Redesigning a minibinder against MutS

The target is the DNA mismatch repair protein MutS from Bacteroidota, possibly a single domain of it.

Target sequence: MSKLILDLHPIYNQTKNIDKSLTEIIDDAISKKIKLVEIIPGKGSGQLKKKVIRFLQQPSIKSKYHRIEKDSDNFGKLYVHFKF

Starting binder sequence: MRRLRIRVHALYLRVYYPFAFISDFLNNREDAAEERFEERGSERDRRLIRIIRRLYRIVNRILNAIDRPFFPILDILERLEEEEERRNGGGGQQ

None of these binders has been made or tested, so every structure and binding effect is a computed prediction.

Trial 1. Asp31, in the binder's first helix, forms a salt bridge with target Lys70. What is the best estimate: does Asp31Leu strengthen, weaken or preserve binding compared with the incumbent, the best design so far? Result: Weakens it, by this estimate. The variant cannot be placed reliably on the target. Leucine removes the charge pair, and this binder may have nothing to make up for it.

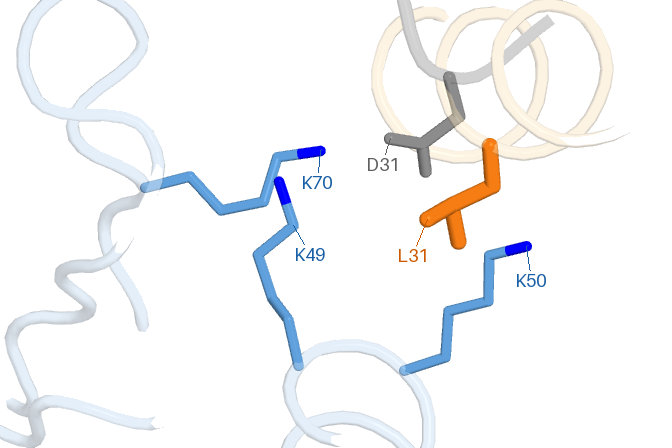
Asp31Leu near target Lys49, Lys50 and Lys70, with the old side chain gray, the new one orange and target residues blue. Dashes in these pictures mark polar contacts in a single prediction; a bond that most other predictions lack is treated as absent in the text.

Trial 2. Glu38, on the first helix, only grazes target Ser45. Is the Glu38Gln variant predicted to bind less well than the incumbent? Result: No, about as well. Glutamine makes no lasting contact, so the charge here seems to matter little at this stage. The incumbent stays.

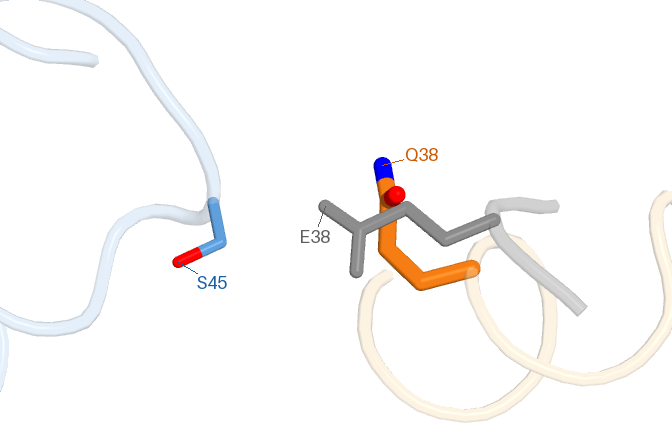
Glu38Gln beside target Ser45.

Trial 3. Leu63, in the binder's second helix, rests against target Arg67. Would Leu63Phe be expected to raise or lower binding? Result: Lower it, most likely. No dependable binding arrangement emerges. The rigid ring may suit this spot less well than leucine, though no contacts are available to confirm that.

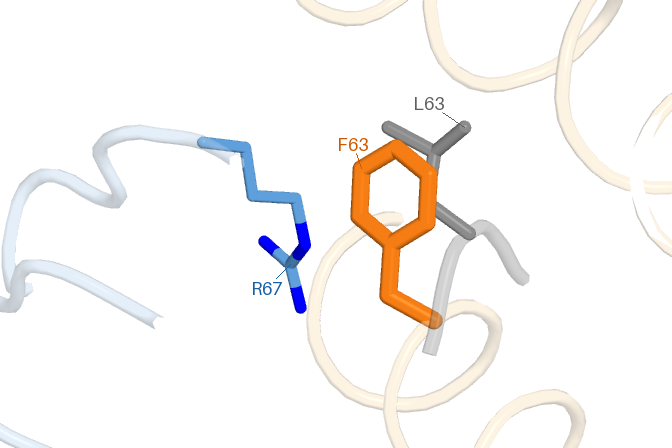
Leu63Phe beside target Arg67.

Trial 4. Binder Asn27, on the first helix, hydrogen-bonds to target Lys70. On the second, Tyr56 bonds to that lysine's backbone and lies against Lys70 and Phe75, while Phe71 touches target His66 and Lys83. Is predicted binding diminished in Asn27Gln/Tyr56Leu/Phe71Ile? Result: Yes, diminished, and the binder's position becomes uncertain. Leucine cannot supply the tyrosine's hydrogen bond, a plausible cost, but the three changes cannot be judged separately.

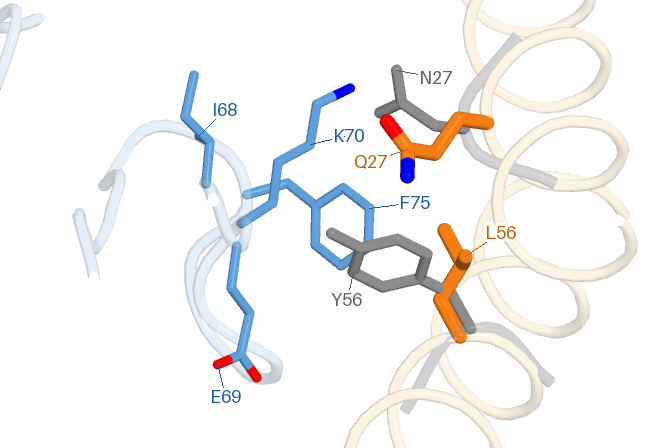
Tyr56Leu and Asn27Gln, overlaid on the incumbent's pose, with target Ile68, Glu69, Lys70 and Phe75.

Trial 5. Asn64, on the second helix, hydrogen-bonds to target Arg67. Where does Asn64Arg stand relative to the incumbent in predicted binding? Result: Behind it, with no trustworthy model of the complex. A small polar partner for the target's arginine becomes a long, positive one, which probably forfeits the bond and may add repulsion.

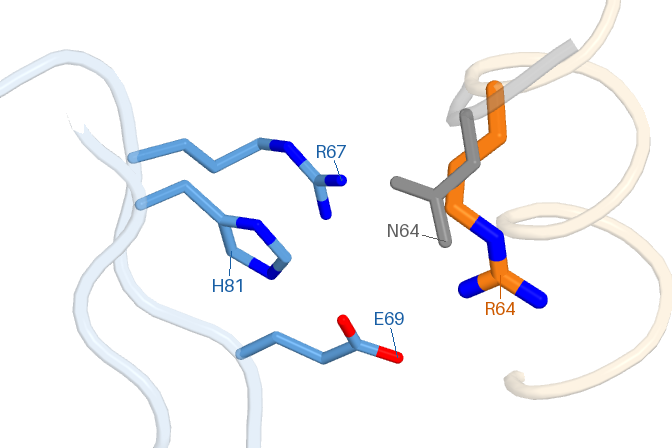
Asn64Arg, overlaid on the incumbent's pose, with target Arg67, Glu69 and His81.

Trial 6. On the first helix, Tyr12 brushes target His66, Tyr16 leans on it, and Glu34 lightly touches target Lys49 and Phe75. Is Tyr12Arg/Tyr16Trp/Glu34Gln estimated to strengthen, weaken or preserve binding? Result: Weakens it, by this estimate. The variant finds no convincing placement. Extra positive charge and a bulkier ring near His66 could each interfere, but neither is tried alone.

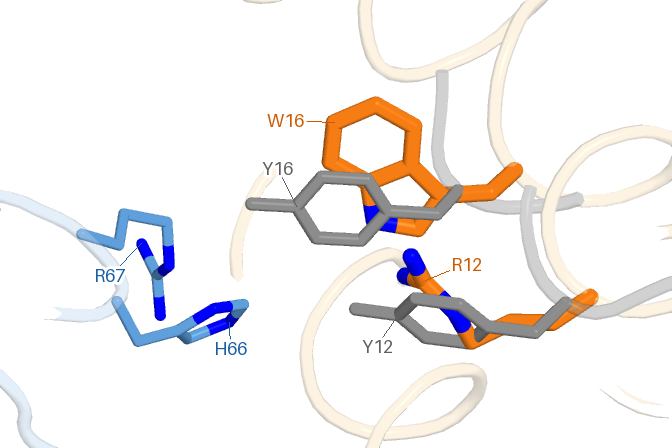
Tyr16Trp and Tyr12Arg, overlaid on the incumbent's pose, with target His66 and Arg67.

Trial 7. Binder Phe71 sits against target His66 and Lys83. Does the Phe71Leu variant bind less well than the incumbent in the model? Result: No, about as well. Leucine keeps only the Lys83 contact. Elsewhere, binder Asp67 gains a salt bridge to target Arg67, while binder Glu30 loses its bridge to Lys70. The ring appears dispensable here, but the change is not adopted.

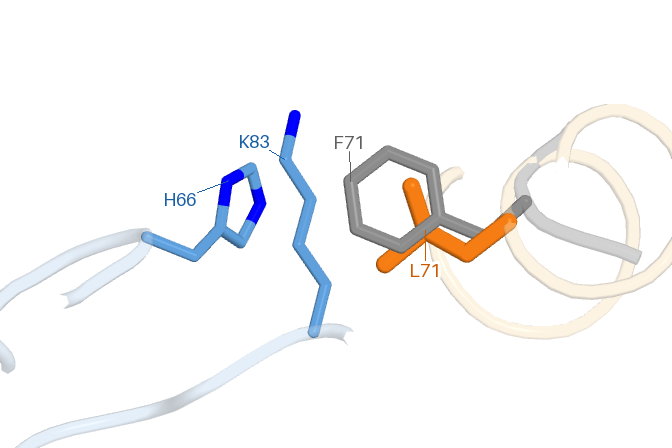
Phe71Leu with target His66 and Lys83.

Trial 8. Binder Tyr56 bonds to the backbone of target Lys70 and nestles against Lys70 and Phe75. Would Tyr56Lys be expected to raise or lower binding? Result: Lower it, most likely. The modelled complex is no longer reliable. Lysine lacks both the ring and the hydroxyl, and brings positive charge toward a target lysine, so tyrosine probably fits on several counts.

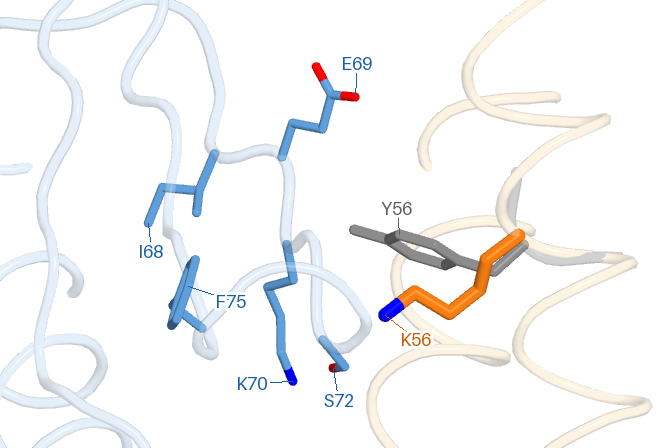
Tyr56Lys with target Ile68, Glu69, Lys70, Ser72 and Phe75.

Trial 9. Binder Glu34 makes only glancing contact with target Lys49 and Phe75. Is computed binding diminished in Glu34Phe? Result: No, it is essentially undiminished. The ring finds no consistent partner, although binder Arg57 gains a hydrogen bond to target Ser72. Hydrophobic bulk seems to add little without a surface to settle on, and the incumbent remains.

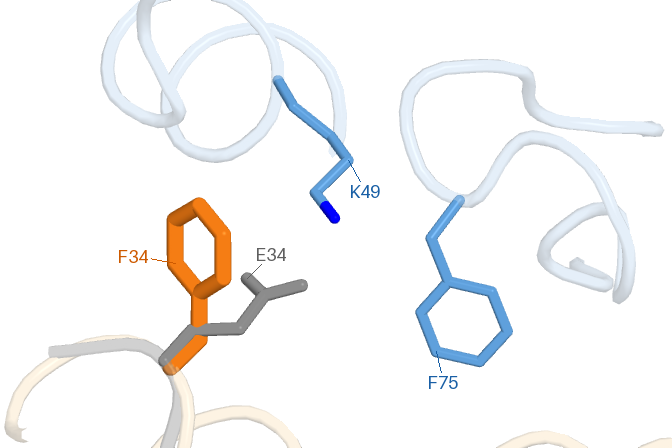
Glu34Phe near target Lys49 and Phe75.

Trial 10. Binder Asn64 offers its amide as a hydrogen-bond partner to target Arg67. Where does Asn64Leu stand against the incumbent in predicted binding? Result: Behind it, with its placement in doubt. Leucine is similar in size to asparagine but cannot make that bond. Together with the arginine variant, this suggests that the amide itself matters.

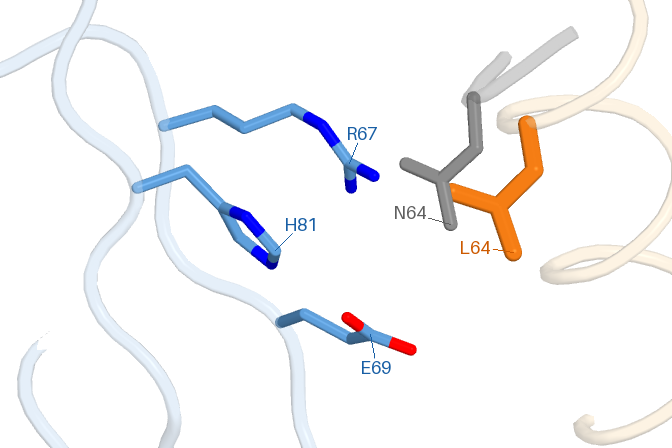
Asn64Leu with target Arg67, Glu69 and His81.

Trial 11. The ring of binder Tyr16 lies against target His66. By the best estimate, does Tyr16Ile strengthen, weaken or preserve binding? Result: Weakens it, by this estimate. No well-defined complex is obtained. A short, branched side chain probably cannot cover the histidine as a flat six-membered ring does.

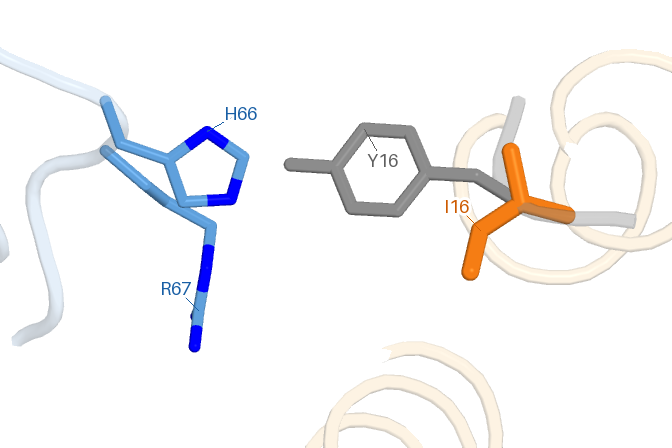
Tyr16Ile, overlaid on the incumbent's pose, with target His66 and Arg67.

Trial 12. Along the first helix, Tyr16 contacts target His66, while Asn27 and Asp31 engage target Lys70 through a hydrogen bond and a salt bridge. Is Tyr16Phe/Asn27Ile/Asp31Leu predicted to bind less well than the incumbent? Result: No, it binds better, and becomes the incumbent. Phe16 touches both His66 and Arg67, Ile27 meets target Ile68, and Leu31 settles against target Lys50 and Ile53. Binder Tyr12 gains a hydrogen bond to His66, and binder Asp24 and Glu35 form salt bridges with target Lys62 and Arg54. Binder Asp67 loses its bond to His66, and Phe71 its contact there. The first helix seems to trade polar links for a hydrophobic patch. Asp31Leu was unfavorable alone, so its effect apparently depends on its companions, though no single change can take the credit.

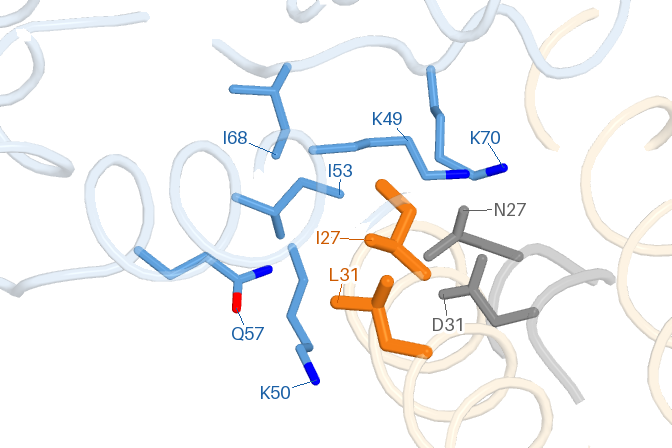
Asn27Ile and Asp31Leu with target Lys49, Lys50, Ile53, Gln57, Ile68 and Lys70.

Trial 13. Binder Tyr12 now both touches and hydrogen-bonds to target His66. Would Tyr12Phe be expected to raise or lower binding? Result: Raise it, most likely, and the change is carried forward. Phe12 still lies on His66, binder Asp67 regains its hydrogen bond to that histidine, and Phe71 touches it again. Binder Glu35 and Glu38 lose links to target Arg54 and Gln47. Removing the hydroxyl may free His66 for a better partner in Asp67.

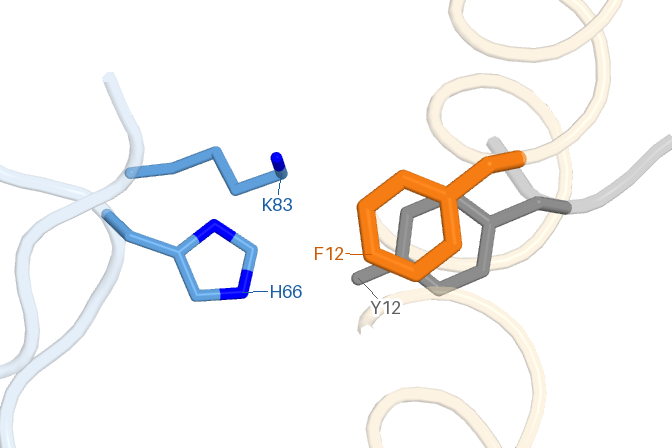
Tyr12Phe with target His66 and Lys83.

Trial 14. Pro69, within the binder's second helix, has no regular contact with the target. Is predicted binding diminished in Pro69Ile? Result: No, it is greatly enhanced, and this is the new incumbent. Isoleucine makes no regular contact either. Binder Asp67 now also presses against target His66, Ile27 leaves target Lys70, and binder Arg53 approaches the similarly charged target Lys49. These shifts hardly explain so large a gain. Proline lacks the backbone hydrogen that helices use for bonding, so replacing it may steady the segment carrying Asp67 and Phe71.

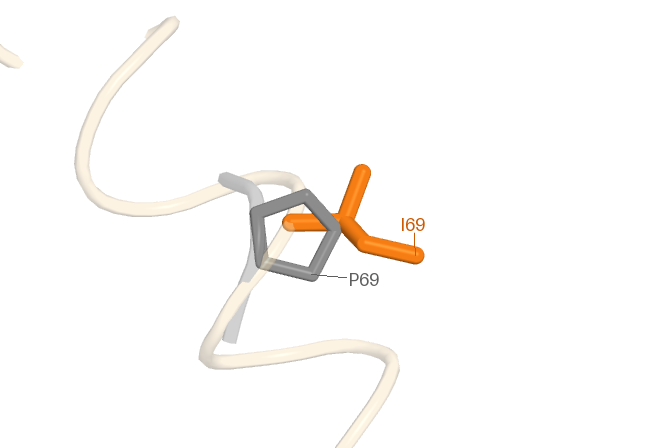
Pro69Ile, with no target residue close enough to be drawn.

Trial 15. Binder Phe16 covers target His66 and Arg67, Phe71 touches His66 and Lys83, and Leu55, on the second helix, has no stable target contact. Where does Phe16His/Leu55Ala/Phe71Leu stand in predicted binding? Result: Far behind the incumbent. His16 retains only His66, Leu71 only Lys83, and Ala55 stays out of contact. Binder Asp75 also loses a salt bridge to Lys83. Since Phe71Leu was tolerated earlier, suspicion falls on the more polar ring at 16 or on lost internal packing at 55, but neither is isolated.

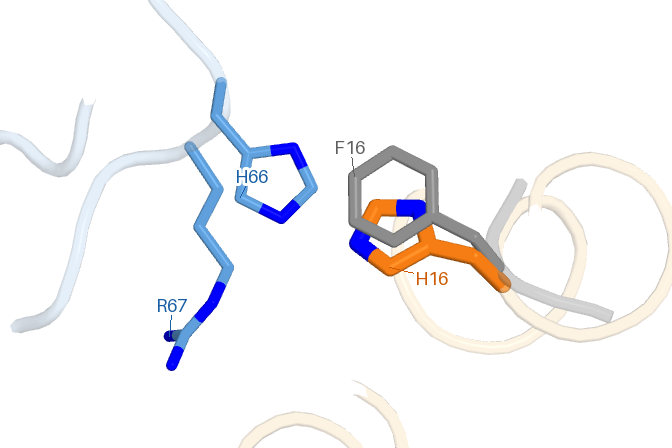
Phe16His with target His66 and Arg67.

Trial 16. Binder Leu31 sits against Lys50 and Ile53 on a target helix. Is Leu31Lys estimated to strengthen, weaken or preserve binding? Result: Weakens it greatly, by this estimate. Lysine still touches Lys50 but loses Ile53 and comes close to the positive target Arg54. Binder Glu34 also loses its salt bridge to target Lys49. Lost hydrophobic contact and charge repulsion are the likely causes.

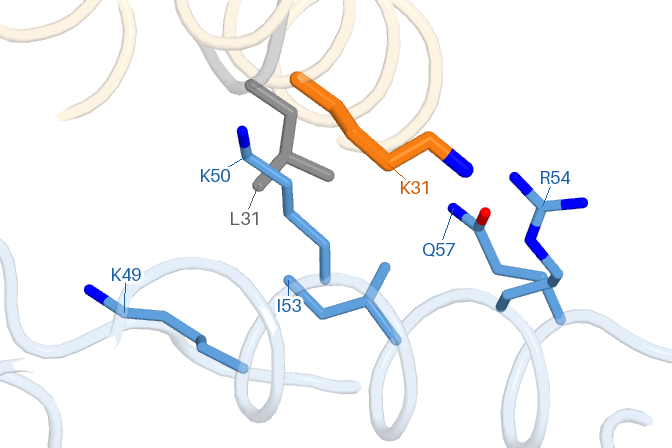
Leu31Lys with target Lys49, Lys50, Ile53, Arg54 and Gln57.

Trial 17. On the second helix, Asn60 hydrogen-bonds to target Arg67 and Glu69, Leu63 rests on Arg67, and Asp67 bonds to target His66 and forms a salt bridge with Arg67. Is Asn60Asp/Leu63Glu/Asp67His predicted to bind less well than the incumbent? Result: Yes, far less well, and it has no credible position on the target. Aspartate at 60 may repel Glu69, glutamate at 63 gives up a hydrophobic contact, and histidine at 67 removes the acid. Any of these could contribute.

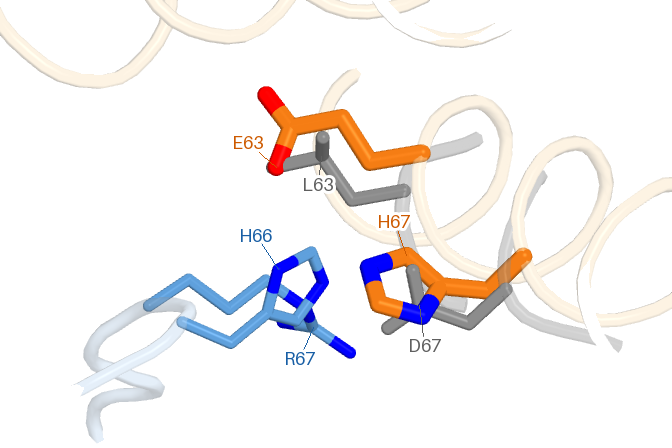
Asp67His and Leu63Glu, overlaid on the incumbent's pose, with target His66 and Arg67.

Trial 18. Binder Phe16 contacts target His66 and Arg67, Glu34 pairs with target Lys49, and Leu63 lies against Arg67. Would Phe16Asn/Glu34Asp/Leu63Phe be expected to raise or lower binding? Result: Lower it sharply, most likely. Asn16 scarcely reaches His66, Asp34 switches to target Lys50, and Phe63 remains on Arg67. Despite some new contacts elsewhere, binder Phe12 loses His66 and Ile27 loses target Ile53. Stripping the aromatic cover from His66 is a plausible cause, though Leu63Phe was also unfavorable alone.

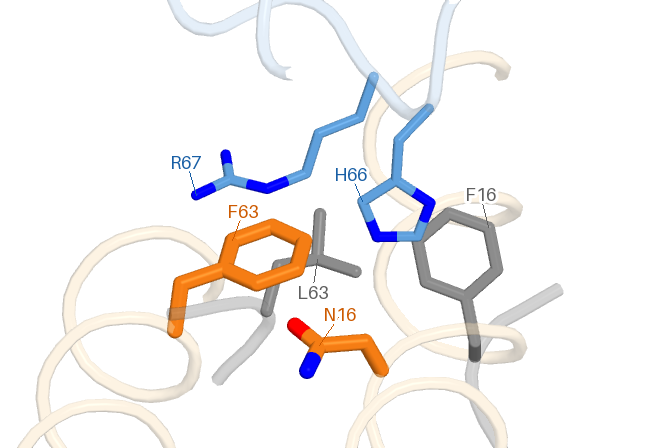
Phe16Asn and Leu63Phe with target His66 and Arg67.

Trial 19. Arg57, on the binder's second helix, touches Ser72 in a target loop. Where does Arg57Met stand against the incumbent in predicted binding? Result: About level with it. Methionine keeps no steady hold on the target, suggesting that the loop contact contributes little. The change is not adopted.

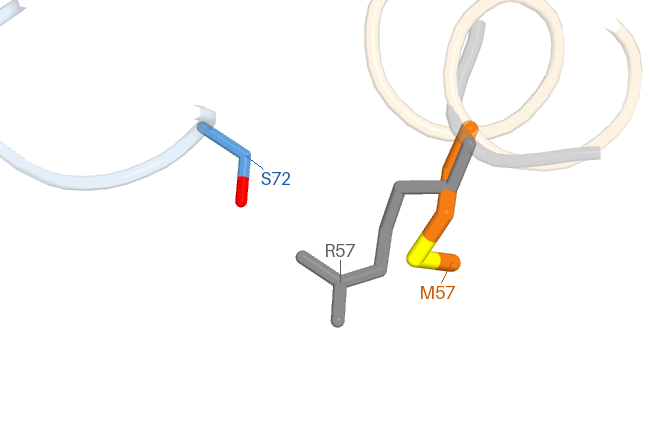
Arg57Met near target Ser72.

The best design overall comes from trial 14 and carries Tyr12Phe/Tyr16Phe/Asn27Ile/Asp31Leu/Pro69Ile. It is predicted to bind far better than the starting design, with a confidently modelled interface.

Final binder sequence: MRRLRIRVHALFLRVFYPFAFISDFLINRELAAEERFEERGSERDRRLIRIIRRLYRIVNRILNAIDRIFFPILDILERLEEEEERRNGGGGQQ

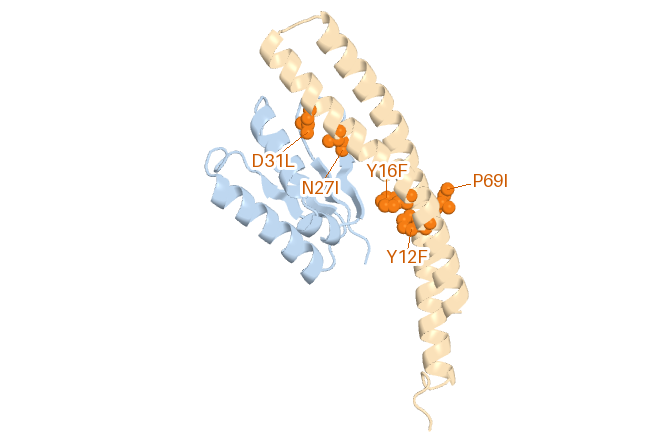
The final complex, with the target pale blue, the binder pale orange and side chains that differ from the start as orange spheres.

What does this target want from a binder? Along the target strand from His66 to Lys70, the predictions favor rings combined with well-placed polar groups. Phenylalanines at binder positions 12 and 16 cover His66, Leu63 rests on Arg67, and Tyr56 reaches the Lys70 backbone. Binder Asn60, Asn64 and Asp67 supply hydrogen bonds to this strand, with the clearest evidence for keeping Asn64.

Near target Ile53, the predictions favor aliphatic side chains at binder positions 27 and 31, introduced together with Phe16. Around them, binder Asp24, Glu30, Glu34, Glu38 and Asp75 pair with target lysines, though their individual worth is unproven. Positions 34, 38, 57 and 71 each tolerated a substitution in the design where it was tried alone.

The predictions argue against positive charge at binder positions 31, 56 and 64, against small or more polar replacements for the ring at 16, and against phenylalanine at 63. They also strongly favor isoleucine over proline at 69, probably because a sound helix matters even where it does not touch the target.